# Fitting a Minibinder to the Strands of a DUF1579 Protein

How do you grip a surface made largely of β-strands? Exposed strand edges need hydrogen-bond partners, while the side chains beside them need neighbours of suitable shape and polarity. That is the problem posed by our target, a DUF1579 domain-containing protein from Pseudoalteromonas.

Target sequence: MSKGQFAGNSKITKILNGCVILEEYQAVSGYKGKSLNIFDKQQQHWHQSWTDNAGLLLQLNGNRYNDGMVLQGPGLDSEGKPVLHRITWQPKKNNTVHQHWQSSGNEGKSWETLFYGIYHKIQ

Our 67-residue minibinder meets it with a strand and two helices.

Starting sequence: QSTTYDQYVYGENGEDGENGKKAMLKHYMNTFMRMLMRYARSPDRSDESLMRIIRLFLSMLRSLLEQ

Predicted complex (target, then binder):
């Protein structure tokens, strides 16, 4: 059965009295990352701080879109040039969440796909 | 209490199979380039730091070949 390339897994935990969602990602390759996700009551949007063992720091803000989430934030591409990152998370009825990571080199006028992943709930 | 997800990567527009491996390879190559750029601009440009970056990238490549 043809499926996408298995890459790794994420453990999602509610911490700090449910105020923060912690993601712990690890790939079969040894690549690892963690994110903290909180609804910022003062700014009235969600904020994600992503860190990983490749030395990447992403700070993303956004809100719910339909029953999913769209987060955006500034970053650099592989050549060190500024880009705008956009990551969309869309739950599906089959216990999956679709992740679409895009970047824009022209402030959102057009988008290039960097990553498309599907998370399958295990527990 | 926690929830665990397994992650599968696809090519652009949800393509599967060989396109998933191509997408992962592209992602790993971009990650490697980013690690090298950070290393090149770091005041700590030790051989050990470079070897860690190289070892991680080689492990990324090996993971694709073994799947």
């Amino acid at each position: 059965m043809s499926k996408g390339q298995f890459a790794g897994n994420s453990k999602i935990t509610k911490i700090l009295n449910g105020c923060v969602i912690l993601e712990e990602y690890q790939a079969v390759s040894g690549y690892k990352g963690k994110s903290l996700n909180i609804f910022d009551k003062q700014q009235q949007h969600w904020h994600q701080s992503w860190t990983d063992n490749a030395g990447l720091l992403l700070q993303l803000n956004g809100n719910r879109y339909n029953d999913g989430m769209v987060l955006q934030g500034p970053g650099l591409d592989s050549e060190g040039k500024p880009v705008l990152h956009r990551i969309t998370w869309q739950p599906k009825k089959n216990n999956t969440v679709h992740q679409h990571w895009q970047s824009s080199g022209n402030e959102g006028k057009s988008w290039e796909t960097l990553f498309y992943g599907i998370y399958h709930k295990i527990q | 209490q926690s929830t665990t997800y397994d992650q599968y990567v696809y090519g652009e527009n949800g393509e599967d199979g060989e396109n998933g491996k191509k997408a992962m390879l592209k992602h790993y190559m971009n990650t490697f380039m980013r690690m090298l750029m950070r290393y090149a601009r770091s005041p700590d440009r030790s051989d050990e730091s470079l070897m860690r970056i190289i070892r991680l990238f080689l492990s990324m490549l090996r993971s694709l070949l073994e799947q």

All structures here are computed, and every verdict on binding comes from prediction rather than measurement. Each variant mutates the incumbent, meaning the best binder so far.

## 1. Y5→S

Problem: Y5, in the binder's strand, pairs its backbone with target S10 and packs against target I12, Y119, H120 and K121. Should we expect Y5→S to keep, gain or lose binding?

Solution: It is likely to lose a great deal, so the starting design stays. The variant cannot be placed reliably on the target. Presumably serine is too small to replace tyrosine's packing.

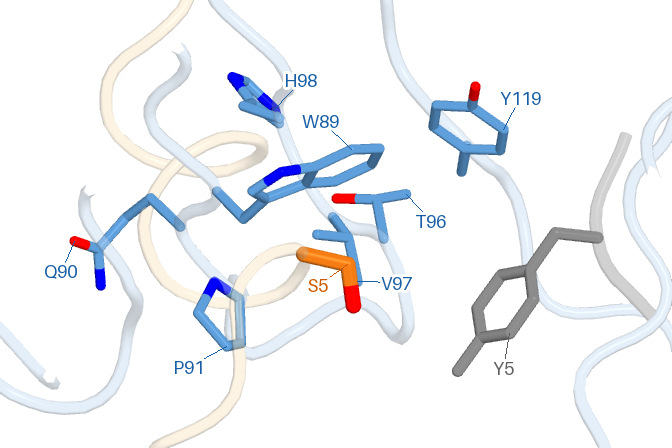
Y5→S is laid onto the earlier pose near target V97, H98 and Y119, with the old side chain gray, the new one orange and target residues blue. Throughout, dashed lines are the polar contacts of just the one model drawn; the description keeps to bonds found in a majority of the models.

## 2. Q7→I and K26→R

Problem: Strand residue Q7 hydrogen-bonds to target Y25 and Y119, while K26, in the binder's first helix, forms a salt bridge with target E112. Would adopting Q7→I and K26→R improve our binder?

Solution: No, the predicted change is lateral, and neither is kept. Isoleucine retains the backbone pairing and rests against target N9, Y25 and Y119, while arginine only grazes target E112 and T113. Nonpolar packing may offset the lost polar bonds.

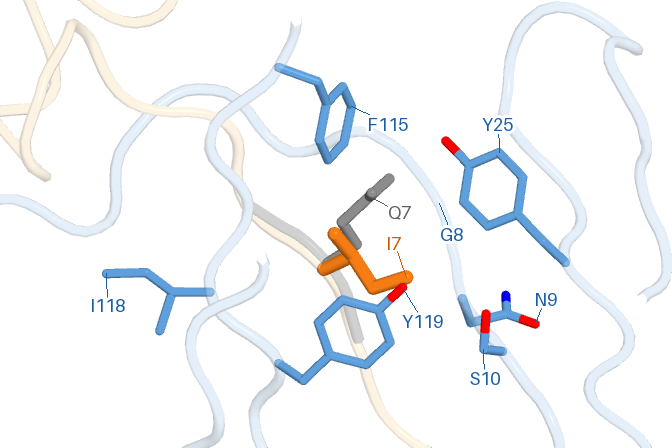
Q7→I is shown with target N9, Y25, F115 and Y119.

## 3. D6→P

Problem: Strand residue D6 lies against target F6 and I122 and pairs its backbone with target H120. Would D6→P outcompete the incumbent?

Solution: No, it is predicted to lose, and its pose is uncertain. Proline lacks an amide hydrogen and restricts the backbone, which probably disrupts strand pairing.

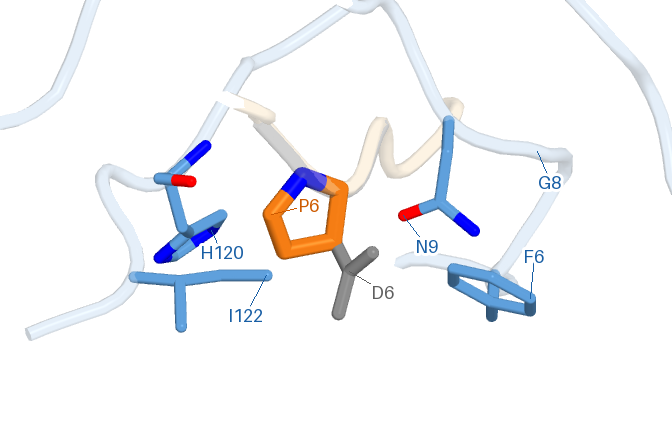
D6→P is shown with target F6, H120 and I122.

## 4. M24→L and M37→Y

Problem: In the binder's first helix, M24 contacts target Q5 and A7, while M37 brushes target S78 and E79. Do M24→L and M37→Y together keep, gain or lose binding?

Solution: A large gain is predicted, and both carry forward. Leucine keeps only the contact with target A7, while tyrosine settles against target E79 and G80. The ring's broader surface may help, but we cannot credit either mutation alone.

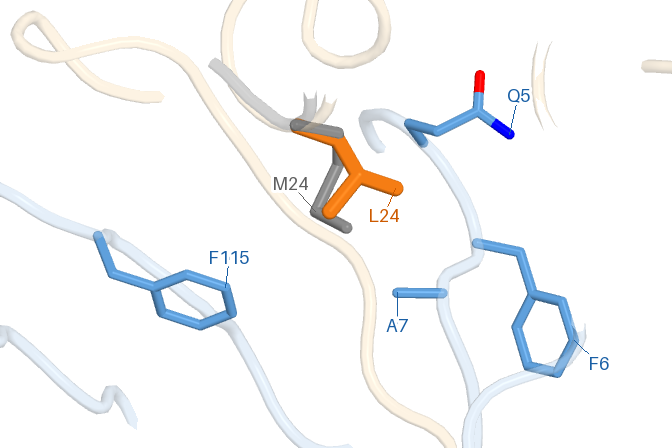
M24→L is shown with target Q5, A7 and F115.

## 5. M33→K

Problem: M33, on the same helix, scarcely reaches target S78. Would swapping the incumbent for M33→K be an improvement?

Solution: Yes, predicted binding improves, and this becomes the incumbent. Lysine now packs against target S78. Its long chain and charged tip may suit this polar loop better than methionine does.

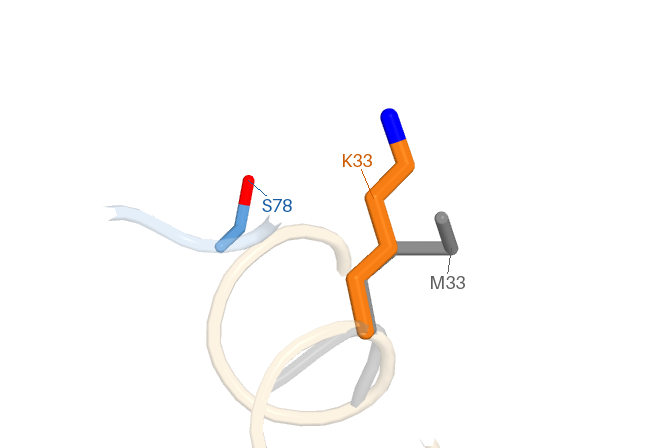
M33→K is shown beside target S78.

## 6. V9→Y and Y37→H

Problem: Strand residue V9 pairs with target Q5 and touches target F115, while binder Y37 rests on target E79 and G80. Would V9→Y with Y37→H outcompete the incumbent?

Solution: No, we expect it to lose. The new tyrosine adds contact with target A7, but histidine hardly reaches target E79 and G80. Lost packing there could be responsible, as could crowding along the strand.

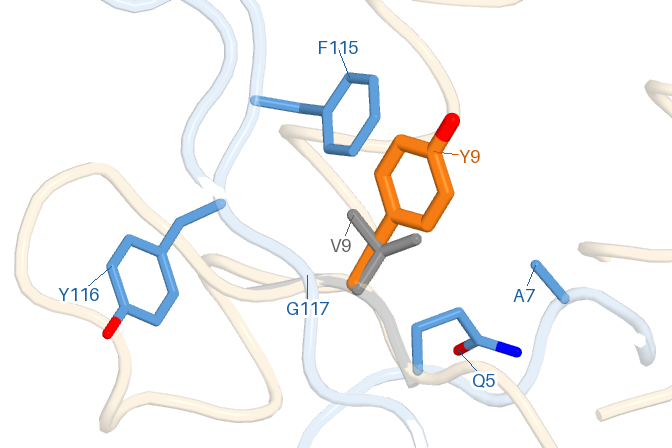
V9→Y is shown with target Q5, A7 and F115.

## 7. A23→M

Problem: A23, in the binder's first helix, makes no consistent contact with the target. Is A23→M expected to keep, gain or lose binding?

Solution: It is likely to gain, and it joins the incumbent. Methionine reaches target T113 and F115, while binder K26 gains a salt bridge to target E112 and a hydrogen bond to the backbone of target T113. The longer nonpolar chain probably fills space that alanine leaves empty.

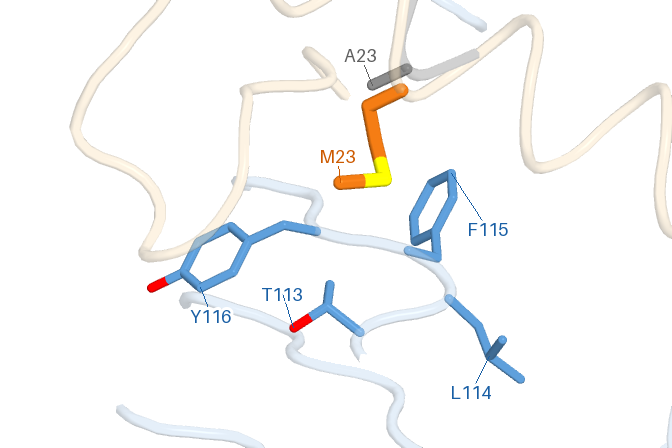
A23→M is shown with target T113, L114 and F115.

## 8. D6→R

Problem: Recall that binder D6 touches target F6 and I122 and pairs with target H120. Would trading the incumbent for D6→R help us?

Solution: No, it is a predicted setback. Arginine keeps those same contacts, so they do not explain the result. The reversed charge may matter.

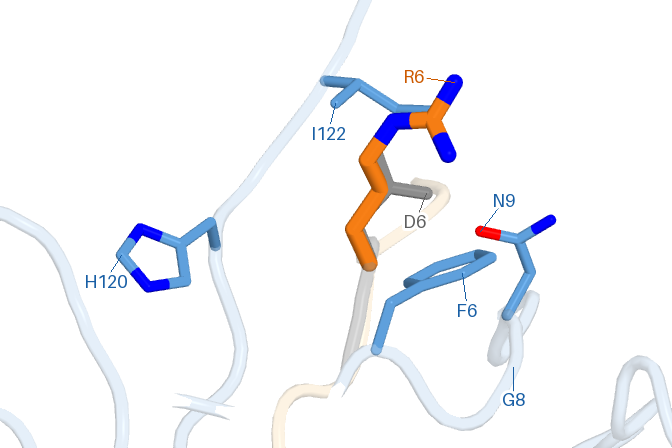
D6→R is shown with target F6, N9, H120 and I122.

## 9. T4→W and Y5→W

Problem: Strand residue T4 pairs with and touches target I122, and binder Y5 sits among target I12, Y119, H120 and K121. Would T4→W with Y5→W outcompete the incumbent?

Solution: No, it is predicted to lose badly, and no dependable pose emerges. Two bulky rings may crowd the strand out of place, though we cannot separate their effects.

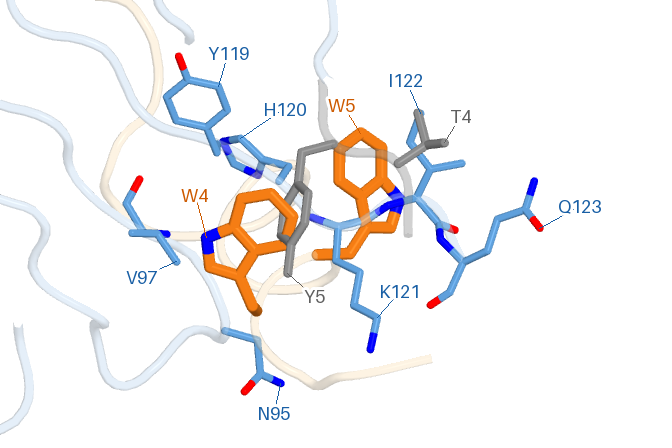
T4→W and Y5→W are laid onto the earlier pose near target Y119, H120, K121 and I122.

## 10. T4→Q

Problem: Now take binder T4 alone, with its backbone bond and packing to target I122. Does T4→Q keep, gain or lose binding?

Solution: It is expected to keep about the same binding, so the incumbent stays. Glutamine preserves both interactions and also touches target K11, while binder S2 loses contact with target T13. The backbone may matter more here than the side chain.

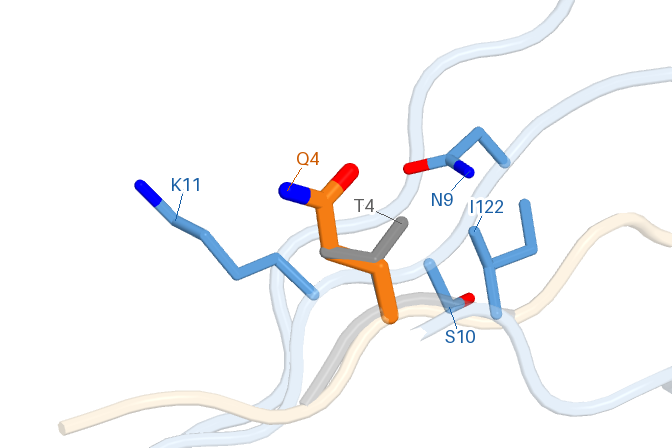
T4→Q is shown with target N9, K11 and I122.

## 11. Y10→Q and K26→Q

Problem: Binder loop residue Y10 contacts target G4 and I118 and hydrogen-bonds to the backbones of target G4 and Y116. Binder K26 bonds to target E112 and T113. Would adopting Y10→Q and K26→Q improve matters?

Solution: No, the prediction is a setback. Binder Q10 holds target Y116 and I118 but releases target G4, and binder Q26 finds no lasting partner. Either loss could account for the decline.

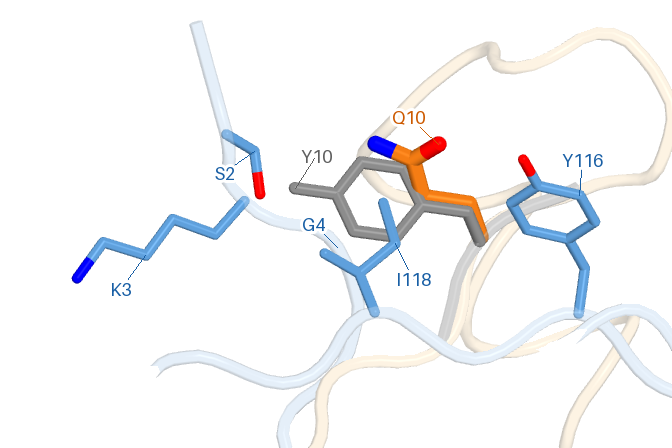
Y10→Q is shown with target G4, Y116 and I118.

## 12. Q1→V

Problem: Q1, at the binder's N-terminus, only skims target I12, T13 and K14. Would Q1→V outcompete the incumbent?

Solution: No, it is predicted to lose. Valine skims the same residues, so the contacts offer no explanation.

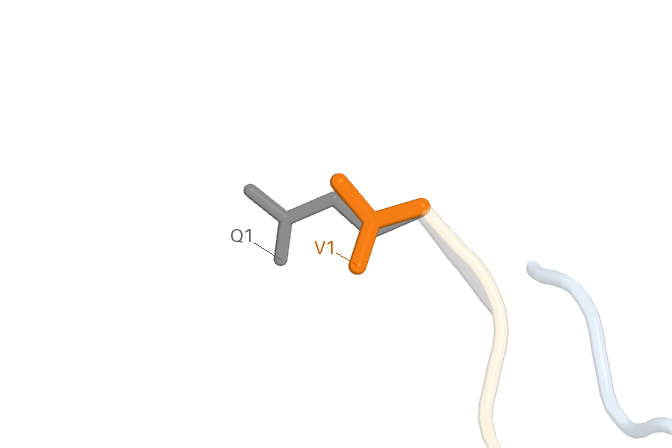
Q1→V is shown with no target residue close enough to draw.

## 13. M35→L and R38→K

Problem: In the binder's first helix, M35 touches target A54, while R38 packs against target G55 and hydrogen-bonds to its backbone. Should M35→L with R38→K keep, gain or lose binding?

Solution: A large loss is predicted. Leucine still touches target A54, and lysine keeps the hydrogen bond but not the packing. Arginine's flat guanidinium group or methionine's flexibility may matter, but so small a contact change hardly explains so large a drop.

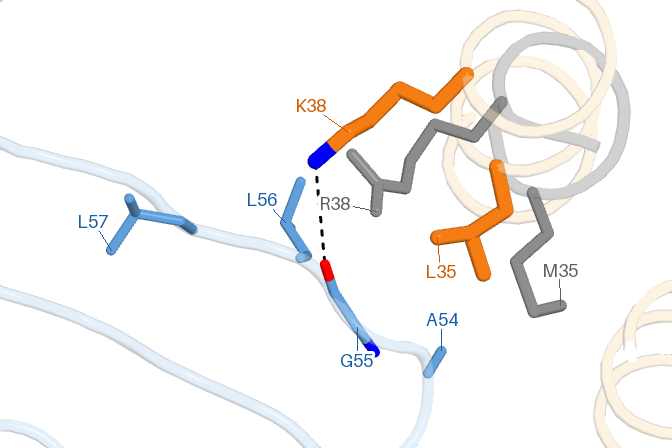
M35→L and R38→K are shown with target A54, G55 and L56.

## 14. Y5→T

Problem: Binder Y5 still pairs with target S10 and lies against target I12, Y119, H120 and K121. Would swapping the incumbent for Y5→T improve our binder?

Solution: No, it is a severe predicted setback, with no trustworthy pose. Threonine generally favors strands, but that apparently cannot make up for the missing ring.

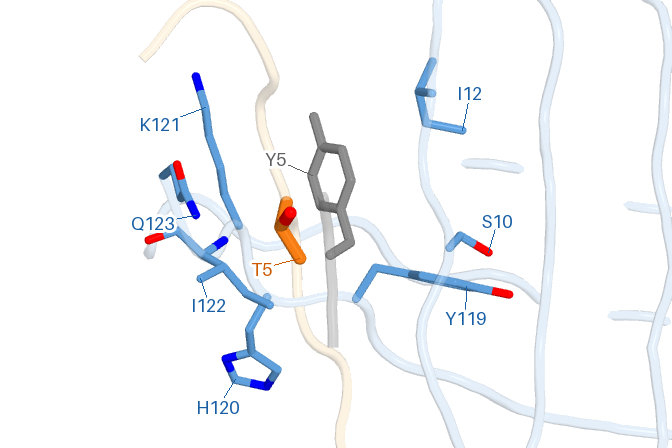
Y5→T is laid onto the earlier pose near target I12, Y119 and K121.

## 15. Y5→E

Problem: The neighbours of binder Y5 include the target's nonpolar I12 and positively charged K121. Would Y5→E outcompete the incumbent?

Solution: No, it is expected to lose heavily, and its placement is unresolved. Any attraction to target K121 is probably outweighed by lost ring packing and the cost of partly burying a charge.

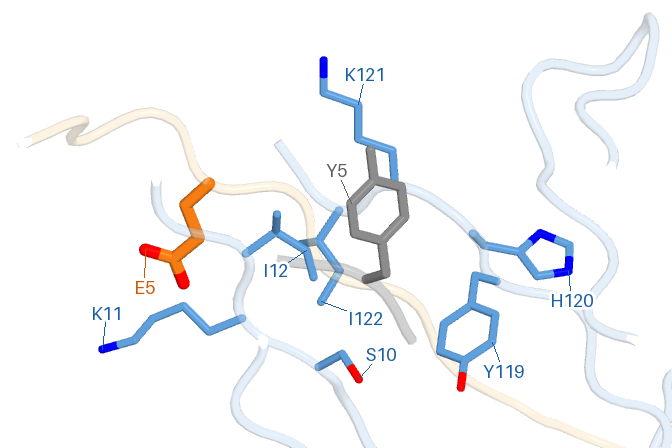
Y5→E is laid onto the earlier pose near target K11, I12, Y119 and K121.

## 16. Q7→F

Problem: Binder Q7 pairs with target A7 and G8, touches target F115, and hydrogen-bonds to target Y25 and Y119. Does Q7→F keep, gain or lose binding?

Solution: It is predicted to lose binding. Phenylalanine keeps the pairing and adds contacts with target Q99, G117 and I118, but the bonds to the tyrosines disappear, as does binder R38's bond to target G55. Since isoleucine is tolerated here alongside K26→R, the ring's bulk seems a likelier cause than lost polarity alone.

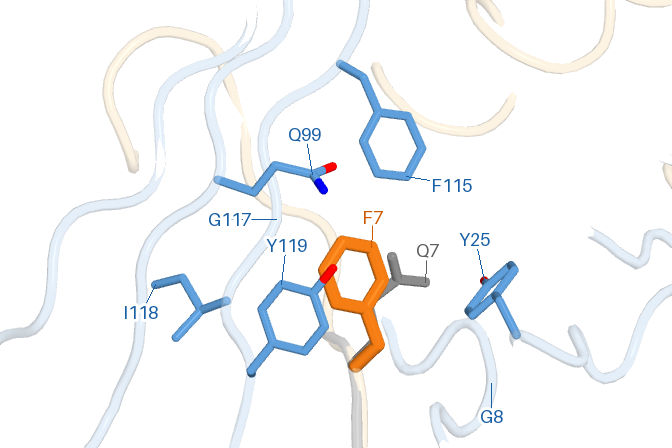
Q7→F is shown with target Y25, Q99, F115 and Y119.

## What does this target want?

The best design is variant 7, carrying A23→M, M24→L, M33→K and M37→Y. It is predicted to bind far better than the start, with a confidently modelled interface.

Final sequence: QSTTYDQYVYGENGEDGENGKKMLLKHYMNTFKRMLYRYARSPDRSDESLMRIIRLFLSMLRSLLEQ

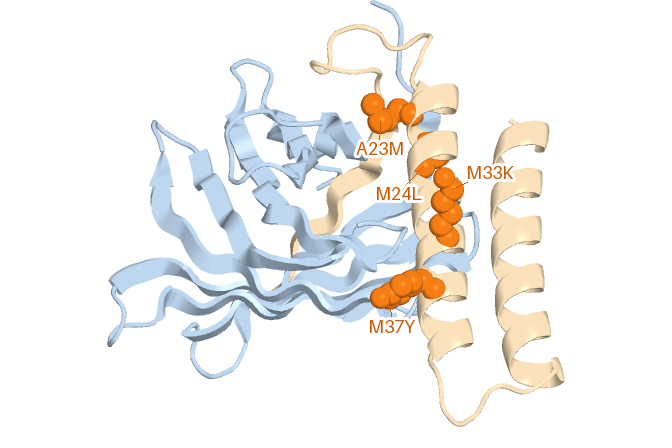
The final complex shows the target in pale blue, the binder in pale orange and side chains that differ from the start as orange spheres.

The predictions favor a binder strand, from T3 to V9, whose backbone pairs with target strands on both sides. They favor tyrosine at position 5, aspartate over proline or arginine at 6, and a medium-sized side chain such as glutamine at 7. Position 4 accepts threonine or glutamine.

On the binder's first helix, they favor methionine at 23, reaching target T113 and F115, and lysine at 33, beside target S78. Leucine at 24 and tyrosine at 37 are supported as a pair. Binder V9, Y10, K26, M35 and R38 seem worth keeping, though that evidence comes only from double mutations. The second helix contacts target S29, G30 and Y31, but its preferences remain untested.

The predictions disfavor small or acidic residues at binder position 5, paired tryptophans at 4 and 5, phenylalanine at 7 and, for no evident reason, valine at 1. More contacts need not mean better predicted binding, and even conservative substitutions can be costly.